# Designing a nanobody against a Pseudobutyrivibrio peptidase

The target is a peptidase MA superfamily protein from an unclassified Pseudobutyrivibrio, possibly a single domain of it: MKGIGDKIKHIRDMFDYRDSINITVTSQNEIKNPLPDWVVAFAYDNTIYILDKLLDAPVHYQQEIIIHEFVHLATERYKKNMPLCLYEGVAMYLADQKEKLVDIIEVSKQIDLNNVDYSNPLLYVYSFNITYMLVQKYSLSILVELIKNGCIKKIYNYISK

The starting binder is a 125-residue nanobody: QVQLQESGGGLVQAGGSLRLSCAASGGTSSIDAMGWFRQAPGKEREFVAASDLDTGITYYADSVRGRFTISRDNAKNTVYLEMNSLKPEDTAVYYCAATTKFTLRVRNVGRWDFWGQGTQVTVSS

Backbone model:
């Protein structure tokens, strides 16, 4: 798929991710656990699973979703170093999936960050904003190094309180 | 002008393995993806596997996932299809295909611009 190869290579270099990956188009009926209706793709075990409904979307949206799920594969080995909102926020940031910039302190009062999950409607707004702030503060390259060495978890916990 | 040449077909017992090769020549710098289709007698040509040459991401038909592996030799503009655990229903003419504009609609034959002559794979019971 033209237009994403350089981004994929860049993400591989960032996270030292060299595994071969594949894409499988699947139906929601073949998935062990029911997925919310808004889900169009997910990643597991070096595989990106694409639901049929993504195929009808504009190509630029398909590319964003592929990059997003690829980041999840590339960062899986560092997942223990990242709270959920950072895990999703890094994928959104690298996939160029922007959200409205908001006051993260005000949003954080509406979320239990210790127990947040995919059912929370503020998950992605907070995830984008906290990641955007960390990139502005440290740069992307330093944030990636903090993720890889595990130091980001203490920083995130301090900022998110 | 892009030309595709398959090799490696043949007769094999059920449960066996074969490796197909497809070499691309001509104006290959424009190729965005290479892949494999197959056509059994009386059936339409169907997608088997593809490799996005830009990203290295691979695609598989559900019927072959876990049994077939597509791979690439970048230096030779060659893709391979390693077929394991072959079944009689894998019997078909296998075609190499290439496109200059790869999309997620990998199953759509009309999106593939260049085709090889085909190689026969026969799996006996």

The site spans the target's N-terminus (M1 to I8), a strand (I21 to T24), and a largely hydrophobic patch formed by I50 and helical residues from L54 to I66. The nanobody's CDR2 lies along the strand and reaches the N-terminus, while CDR3 meets the patch. Both chains are numbered sequentially, without an antibody numbering scheme, and every mutation is in the binder.

All structures and outcomes here come from computer prediction, and none is measured in the laboratory. Each trial modifies the current lead, initially the starting design, and is compared with it.

## The hydrophobic patch and the N-terminus

What happens when D32V is combined with L104W? In CDR1, D32 rests against the target's K2, while L104 in CDR3 nestles among M1, I50, L55, Q62 and I66. The pair is disfavored by the calculation. The variant cannot be placed reliably on the target, so its contacts are unknown. Tryptophan may be too large for leucine's niche, though the lost charge at 32 could also matter.

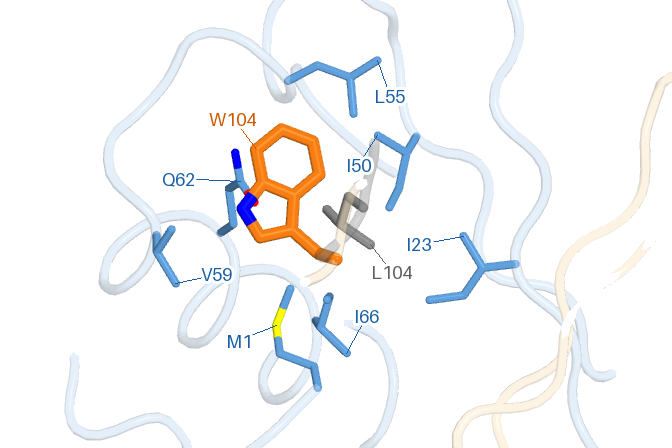
L104W overlaid on the earlier design's pose near I50, L55, Q62 and I66, with the old side chain gray, the new one orange and target residues blue. Each close-up shows one of several predicted models, with close polar atoms joined by dashes; the text counts only contacts that most of the models share.

How does CDR2 respond to arginines, through D54R and I57R? D54 hydrogen-bonds to the backbone of the target's G5, and I57 lies against I21, N22 and I23. Predicted affinity falls, and no dependable binding geometry emerges. Arginine cannot accept a hydrogen bond as aspartate does, and its charge is a poor match for isoleucines, so either mutation could be responsible.

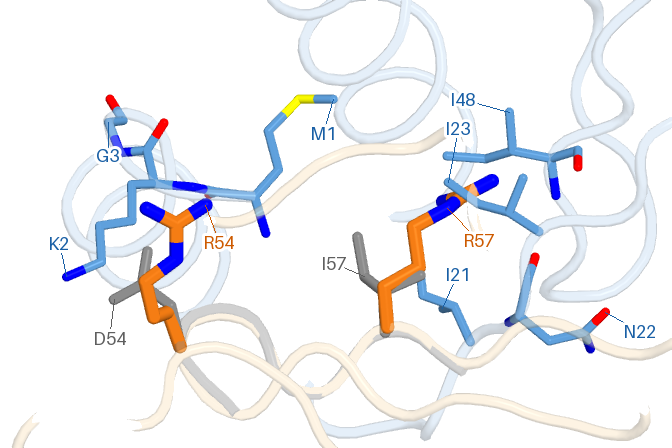
I57R and D54R overlaid on the earlier design's pose, with the target's M1 to G3 and I21 to I23.

What about T100E, at a CDR3 position that only grazes the target's K2? Predicted affinity is about the same, and the mutation is not kept. The glutamate also just brushes K2, forming no salt bridge. An opposite charge apparently offers little from this far out.

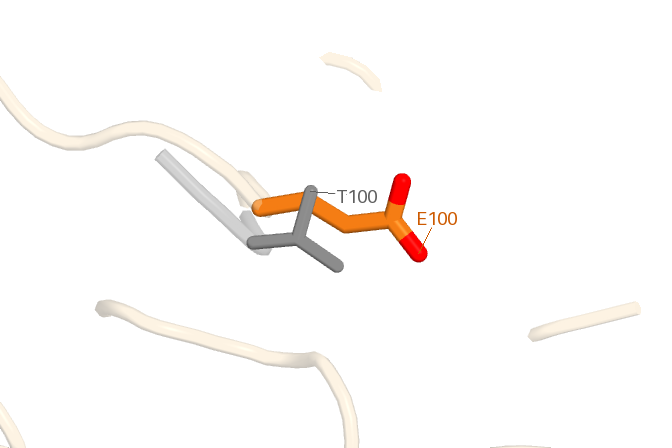
T100E, with no target residue near enough to be drawn.

How do Y59H and L104F fare together? Y59 in CDR2 leans on the target's I23, and L104 sits in the hydrophobic patch. The result is a predicted loss, with the binder's placement left uncertain. Histidine offers I23 less nonpolar surface, and a rigid phenyl ring may fit the patch less well than leucine, but these effects cannot be separated.

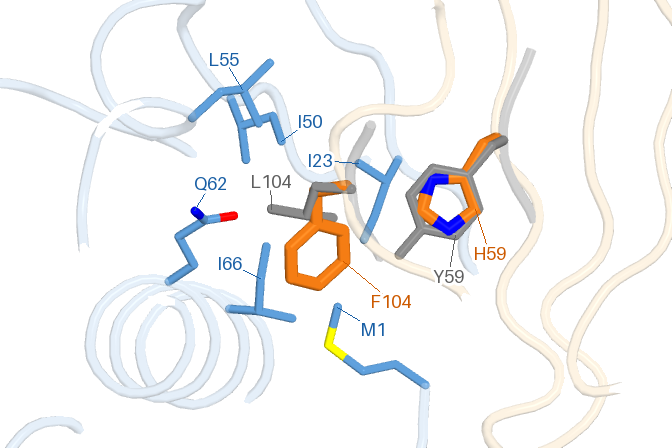
L104F and Y59H, with target residues including I23, I50, L55 and I66.

What follows from D52E with T55D, both in CDR2? D52 hydrogen-bonds to the backbone of the target's M1, and T55 touches I4. The calculation is essentially indifferent, so the starting design remains the current lead. E52 merely rests on M1, D55 skims G5, and the binder's D32, D54 and I57 lose their contacts with K2, G5 and N22, respectively. Possibly in compensation, its R107 forms a salt bridge with E30 and its D62 reaches T24.

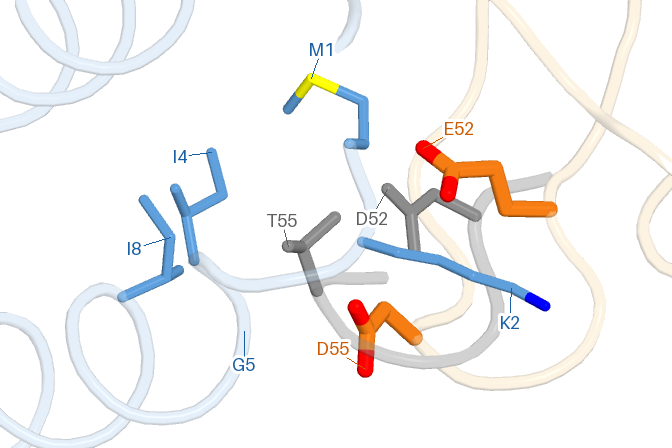
T55D and D52E beside the target's M1, K2, I4, G5 and I8.

## The strand and the facing helix

What comes of pairing I57L with F102W? I57 covers the target's I21 to I23, while F102 in CDR3 has only glancing contact with M1 and K2. This pair is favored by the calculation and becomes the current lead. L57 keeps I21 and I23 but leaves N22, and W102 settles against V59 and Q63. The binder's D32 lets go of K2, and D52 and L104 of M1. The broad indole ring's hold on the helix plausibly outweighs those losses, although this trial alone cannot assign credit.

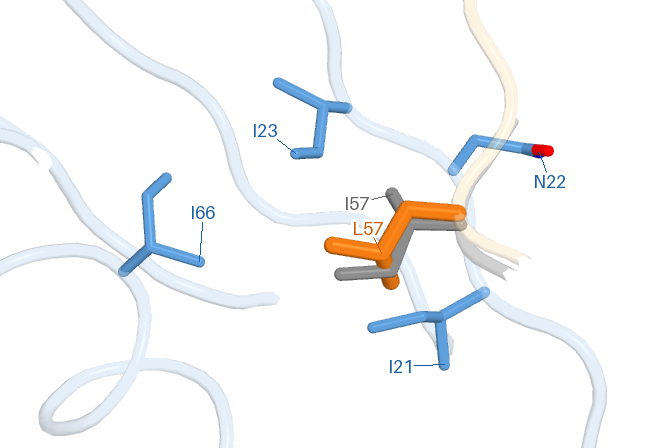
I57L beside the target's I21, N22, I23 and I66.

Now what if the same positions receive L57W and W102Q? L57 contacts the target's I21 and I23, and W102 contacts V59 and Q63. Predicted affinity falls sharply, and the model finds no convincing arrangement for the complex. Tryptophan may crowd the strand, while glutamine gives up the aromatic face that covered the helix.

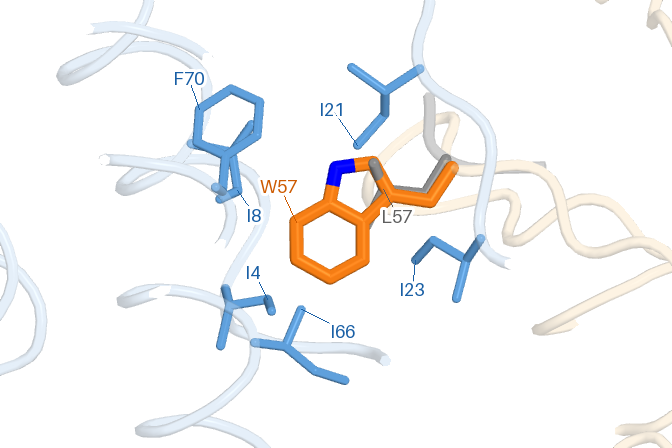
L57W among the target's I4, I8, I21, I23, I66 and F70.

## The rim of the site

What can D32Y and N108E do, when neither D32 nor CDR3's N108 now has a stable contact with the target? They bring a large predicted gain and are both carried forward. Y32 lies against the target's G3, the binder's D54 adds a hydrogen bond to the I4 backbone, and E108 stays clear of the target. Glycine leaves backbone exposed for a ring to cover, so tyrosine may help seat the N-terminus. An indirect contribution from E108 remains possible.

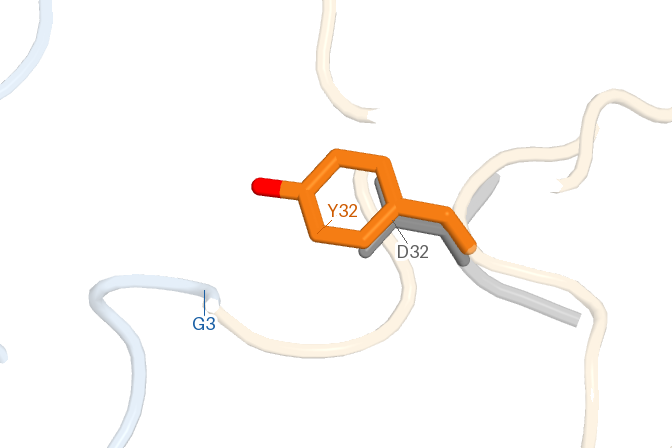
D32Y next to the target's G3.

How does another tyrosine, D54Y, do nearby? D54 currently hydrogen-bonds to the backbone of the target's I4 and G5. This mutation is predicted to diminish binding greatly. Y54 rests on K2 and the hydrogen bonds disappear, a loss that a new contact between the binder's L104 and I23 does not offset. Backbone NH groups near the start of a helix often lack partners, and a compact carboxylate is probably well suited to accept their hydrogen bonds.

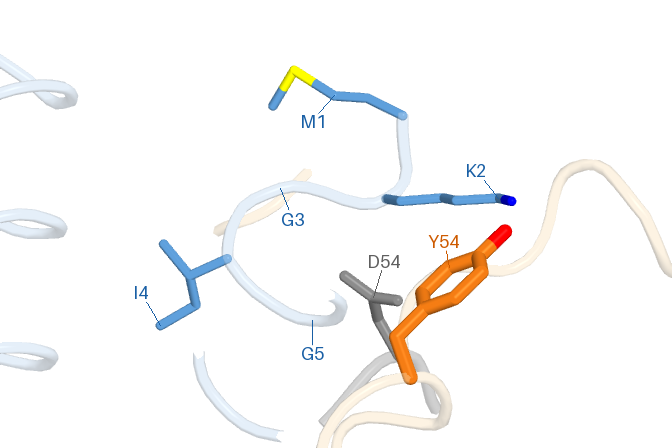
D54Y beside the target's M1 to G5.

What does R105H do in CDR3? R105 lies against the target's L55, hydrogen-bonds to its backbone and forms a salt bridge with D56. The calculation strongly disfavors the mutation. H105 preserves the interactions with L55 but not the salt bridge. Histidine is shorter and mostly neutral, which points to the charge pair as the missing ingredient.

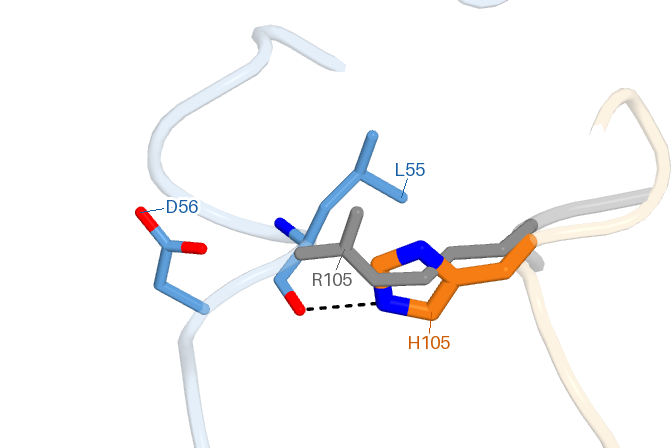
R105H with the target's L55 and D56.

And R105Q, together with Y32D? These replace the arginine that engages the target's L55 and D56 and the ring that covers G3. The predicted loss is large. Q105 holds L55 without bridging to D56, and D32 scarcely reaches K2. The binder's T58 gains a hydrogen bond to N22, while its framework residue R65 loses one it had formed to T24. The missing salt bridge fits the histidine result, though removing tyrosine may contribute too.

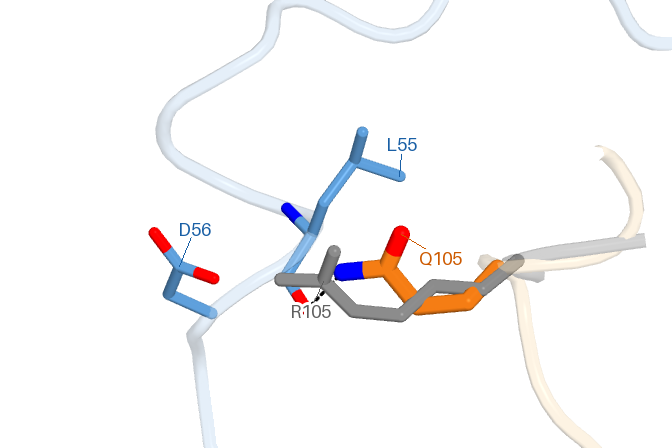
R105Q with the target's L55 and D56.

## The strand edge and its neighbors

How are two conservative mutations, T58S and L104I, received? T58 in CDR2 pairs its backbone with the target's I21 and I23, and its side chain also hydrogen-bonds to the I21 backbone. L104 contacts I50, L55, Q62 and I66. Predicted affinity falls. S58 keeps the pairing but loses the side-chain bond, and I104 trades I66 for L54, with the binder's W102 picking up I66. Threonine's methyl group may help orient its hydroxyl, and leucine's shape may suit the patch better, but neither effect is isolated.

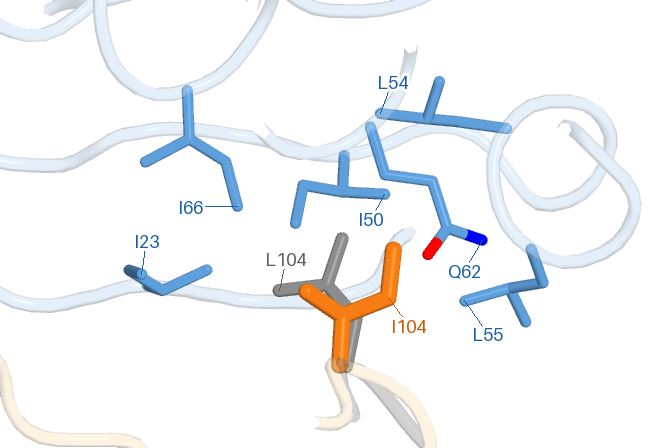
L104I among the target's I23, I50, L54, L55, Q62 and I66.

What about more bulk, with T55L and T58Y? T55 now touches the target's I4 and I8, and T58 pairs with the strand. The combination is predicted to diminish binding. L55 of the binder retains only I4, and Y58 makes no lasting contact. Y59 leaves I23 and R65 loses its hydrogen bond to T24, although D54 gains packing against G3 and I4. CDR2 seems to peel away from the strand.

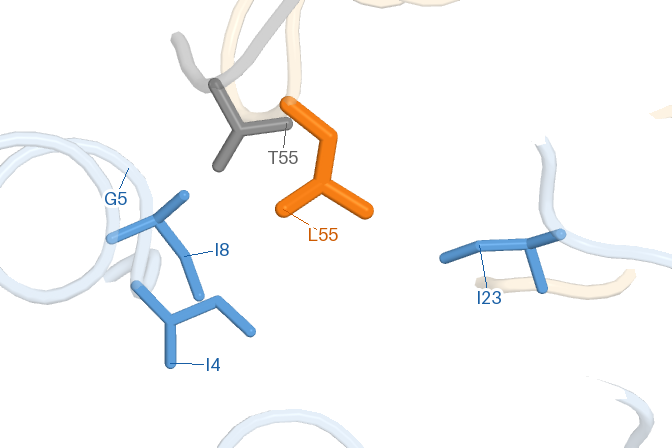
T55L near the target's I4, G5, I8 and I23.

Where does less bulk lead, with Y32D and T58G? Y32 covers the target's G3, and T58 bonds to I21 and I23. The calculation disfavors this variant. G58 pairs only with I23, R65 loses its bond to T24, and W102 slips off V59 and Q62, a residue it also touches in the current lead. D32 forms a salt bridge with K2, and D52 and D54 gain contacts with M1 and K2. Those additions apparently cannot repay a looser hold on the strand and helix.

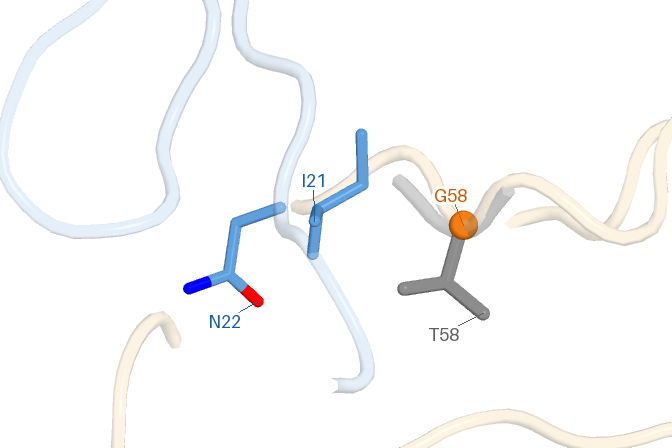
T58G beside the target's I21 and N22.

What is the effect of T58R with W102Y? T58 bonds to the target's strand through both backbone and hydroxyl, and W102 covers V59, Q62 and Q63. Predicted affinity drops steeply. Yet R58 keeps the backbone pairing, exchanging the side-chain bond to I21 for one to N22, and Y102 keeps its helix partners while adding a hydrogen bond to Q62. The contacts do not explain so large a loss, though the missing threonine hydroxyl or the smaller ring may play a part.

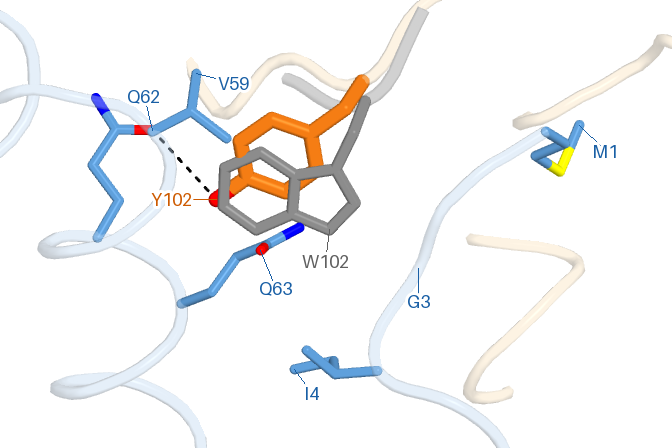
W102Y with target residues including V59, Q62 and Q63.

What does the reversion L57I do by itself? L57 lies against the target's I21 and I23. The mutation is predicted to boost binding, and it enters the current lead. I57 regains N22, although the binder's D54 gives up its bond to I4. Isoleucine branches close to the backbone and favors extended conformations, which may suit strand pairing. The result also suggests that F102W drove the earlier gain it shared with I57L.

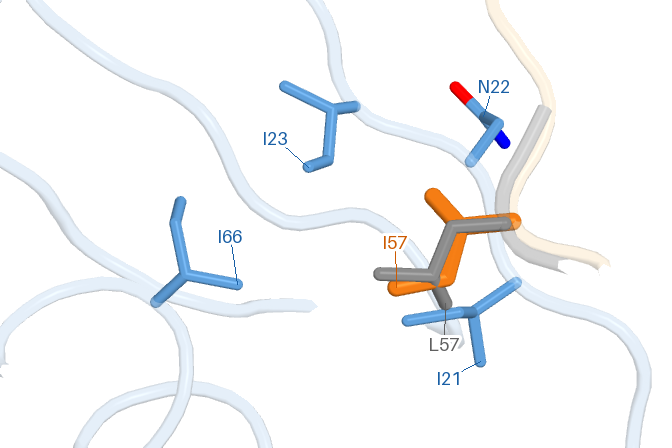
L57I beside the target's I21, N22, I23 and I66.

How does I57L behave alongside T58P? I57 spans the target's I21 to I23, and T58 pairs with I21 and I23. There is a large predicted loss. L57 exchanges N22 for I8, while P58 rests on I21 and N22 but hydrogen-bonds only to I23. The binder's R65 leaves T24, as its Y60 and D62 pick up N22 and T24. Proline has no backbone NH to donate, which probably compounds the cost of leucine.

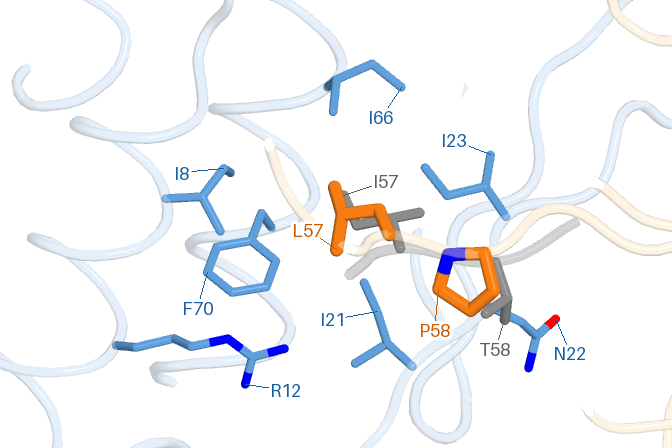
I57L and T58P with target residues including I8 and I21 to I23.

What do D54H and L104W do in this setting? D54 bonds to the backbone of the target's G5, and L104 sits among I50, L55, Q62 and I66. The pair is heavily disfavored by the calculation, and no trustworthy model of the complex results. Both the loss of the carboxylate and crowding in the patch would fit earlier trials.

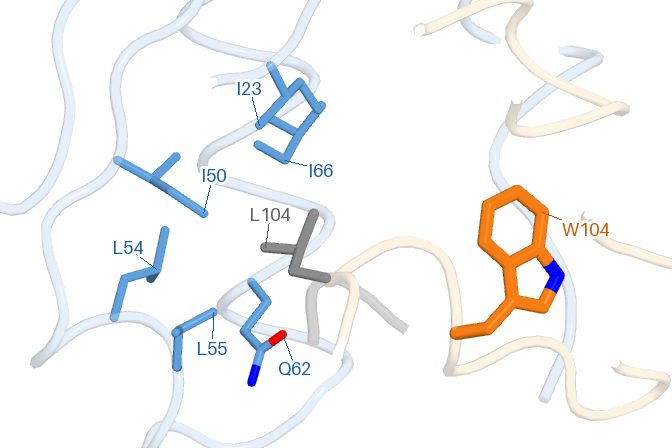
L104W overlaid on the earlier design's pose, among target residues including I50, L55, Q62 and I66.

## What the target wants

The best design overall carries D32Y, F102W and N108E, with isoleucine restored at 57: QVQLQESGGGLVQAGGSLRLSCAASGGTSSIYAMGWFRQAPGKEREFVAASDLDTGITYYADSVRGRFTISRDNAKNTVYLEMNSLKPEDTAVYYCAATTKWTLRVREVGRWDFWGQGTQVTVSS

Its interface is modelled with confidence, and its predicted affinity is far above that of the start.

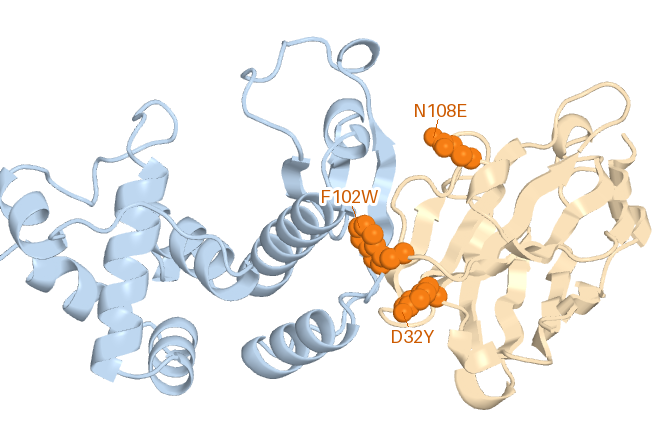
The final complex, with the target pale blue, the binder pale orange and side chains that differ from the start as orange spheres.

Along the target's strand, the predictions favor a CDR2 with isoleucine at 57 and threonine at 58, combining nonpolar packing with backbone pairing. The binder's Y59 covers I23, and R65 hydrogen-bonds to N22 and T24. At the N-terminus, they favor aspartate at 54 for the G5 backbone, with T55 against I4 and I8.

In CDR3, they favor tryptophan at 102 over the target's V59, Q62 and Q63, leucine at 104 in the hydrophobic patch, and arginine at 105 to pair with D56. Y32 and E108 are worth keeping together, although neither has a steady contact in the final model and their separate roles are unresolved.

The clearest things to avoid, because single mutations show their predicted cost, are tyrosine at 54, histidine at 105 and leucine at 57. Paired mutations also argue against aromatics at 104, smaller residues at 102 and replacements for T58. Added acidic side chains at 100 or 55 bring no predicted benefit in the variants tried.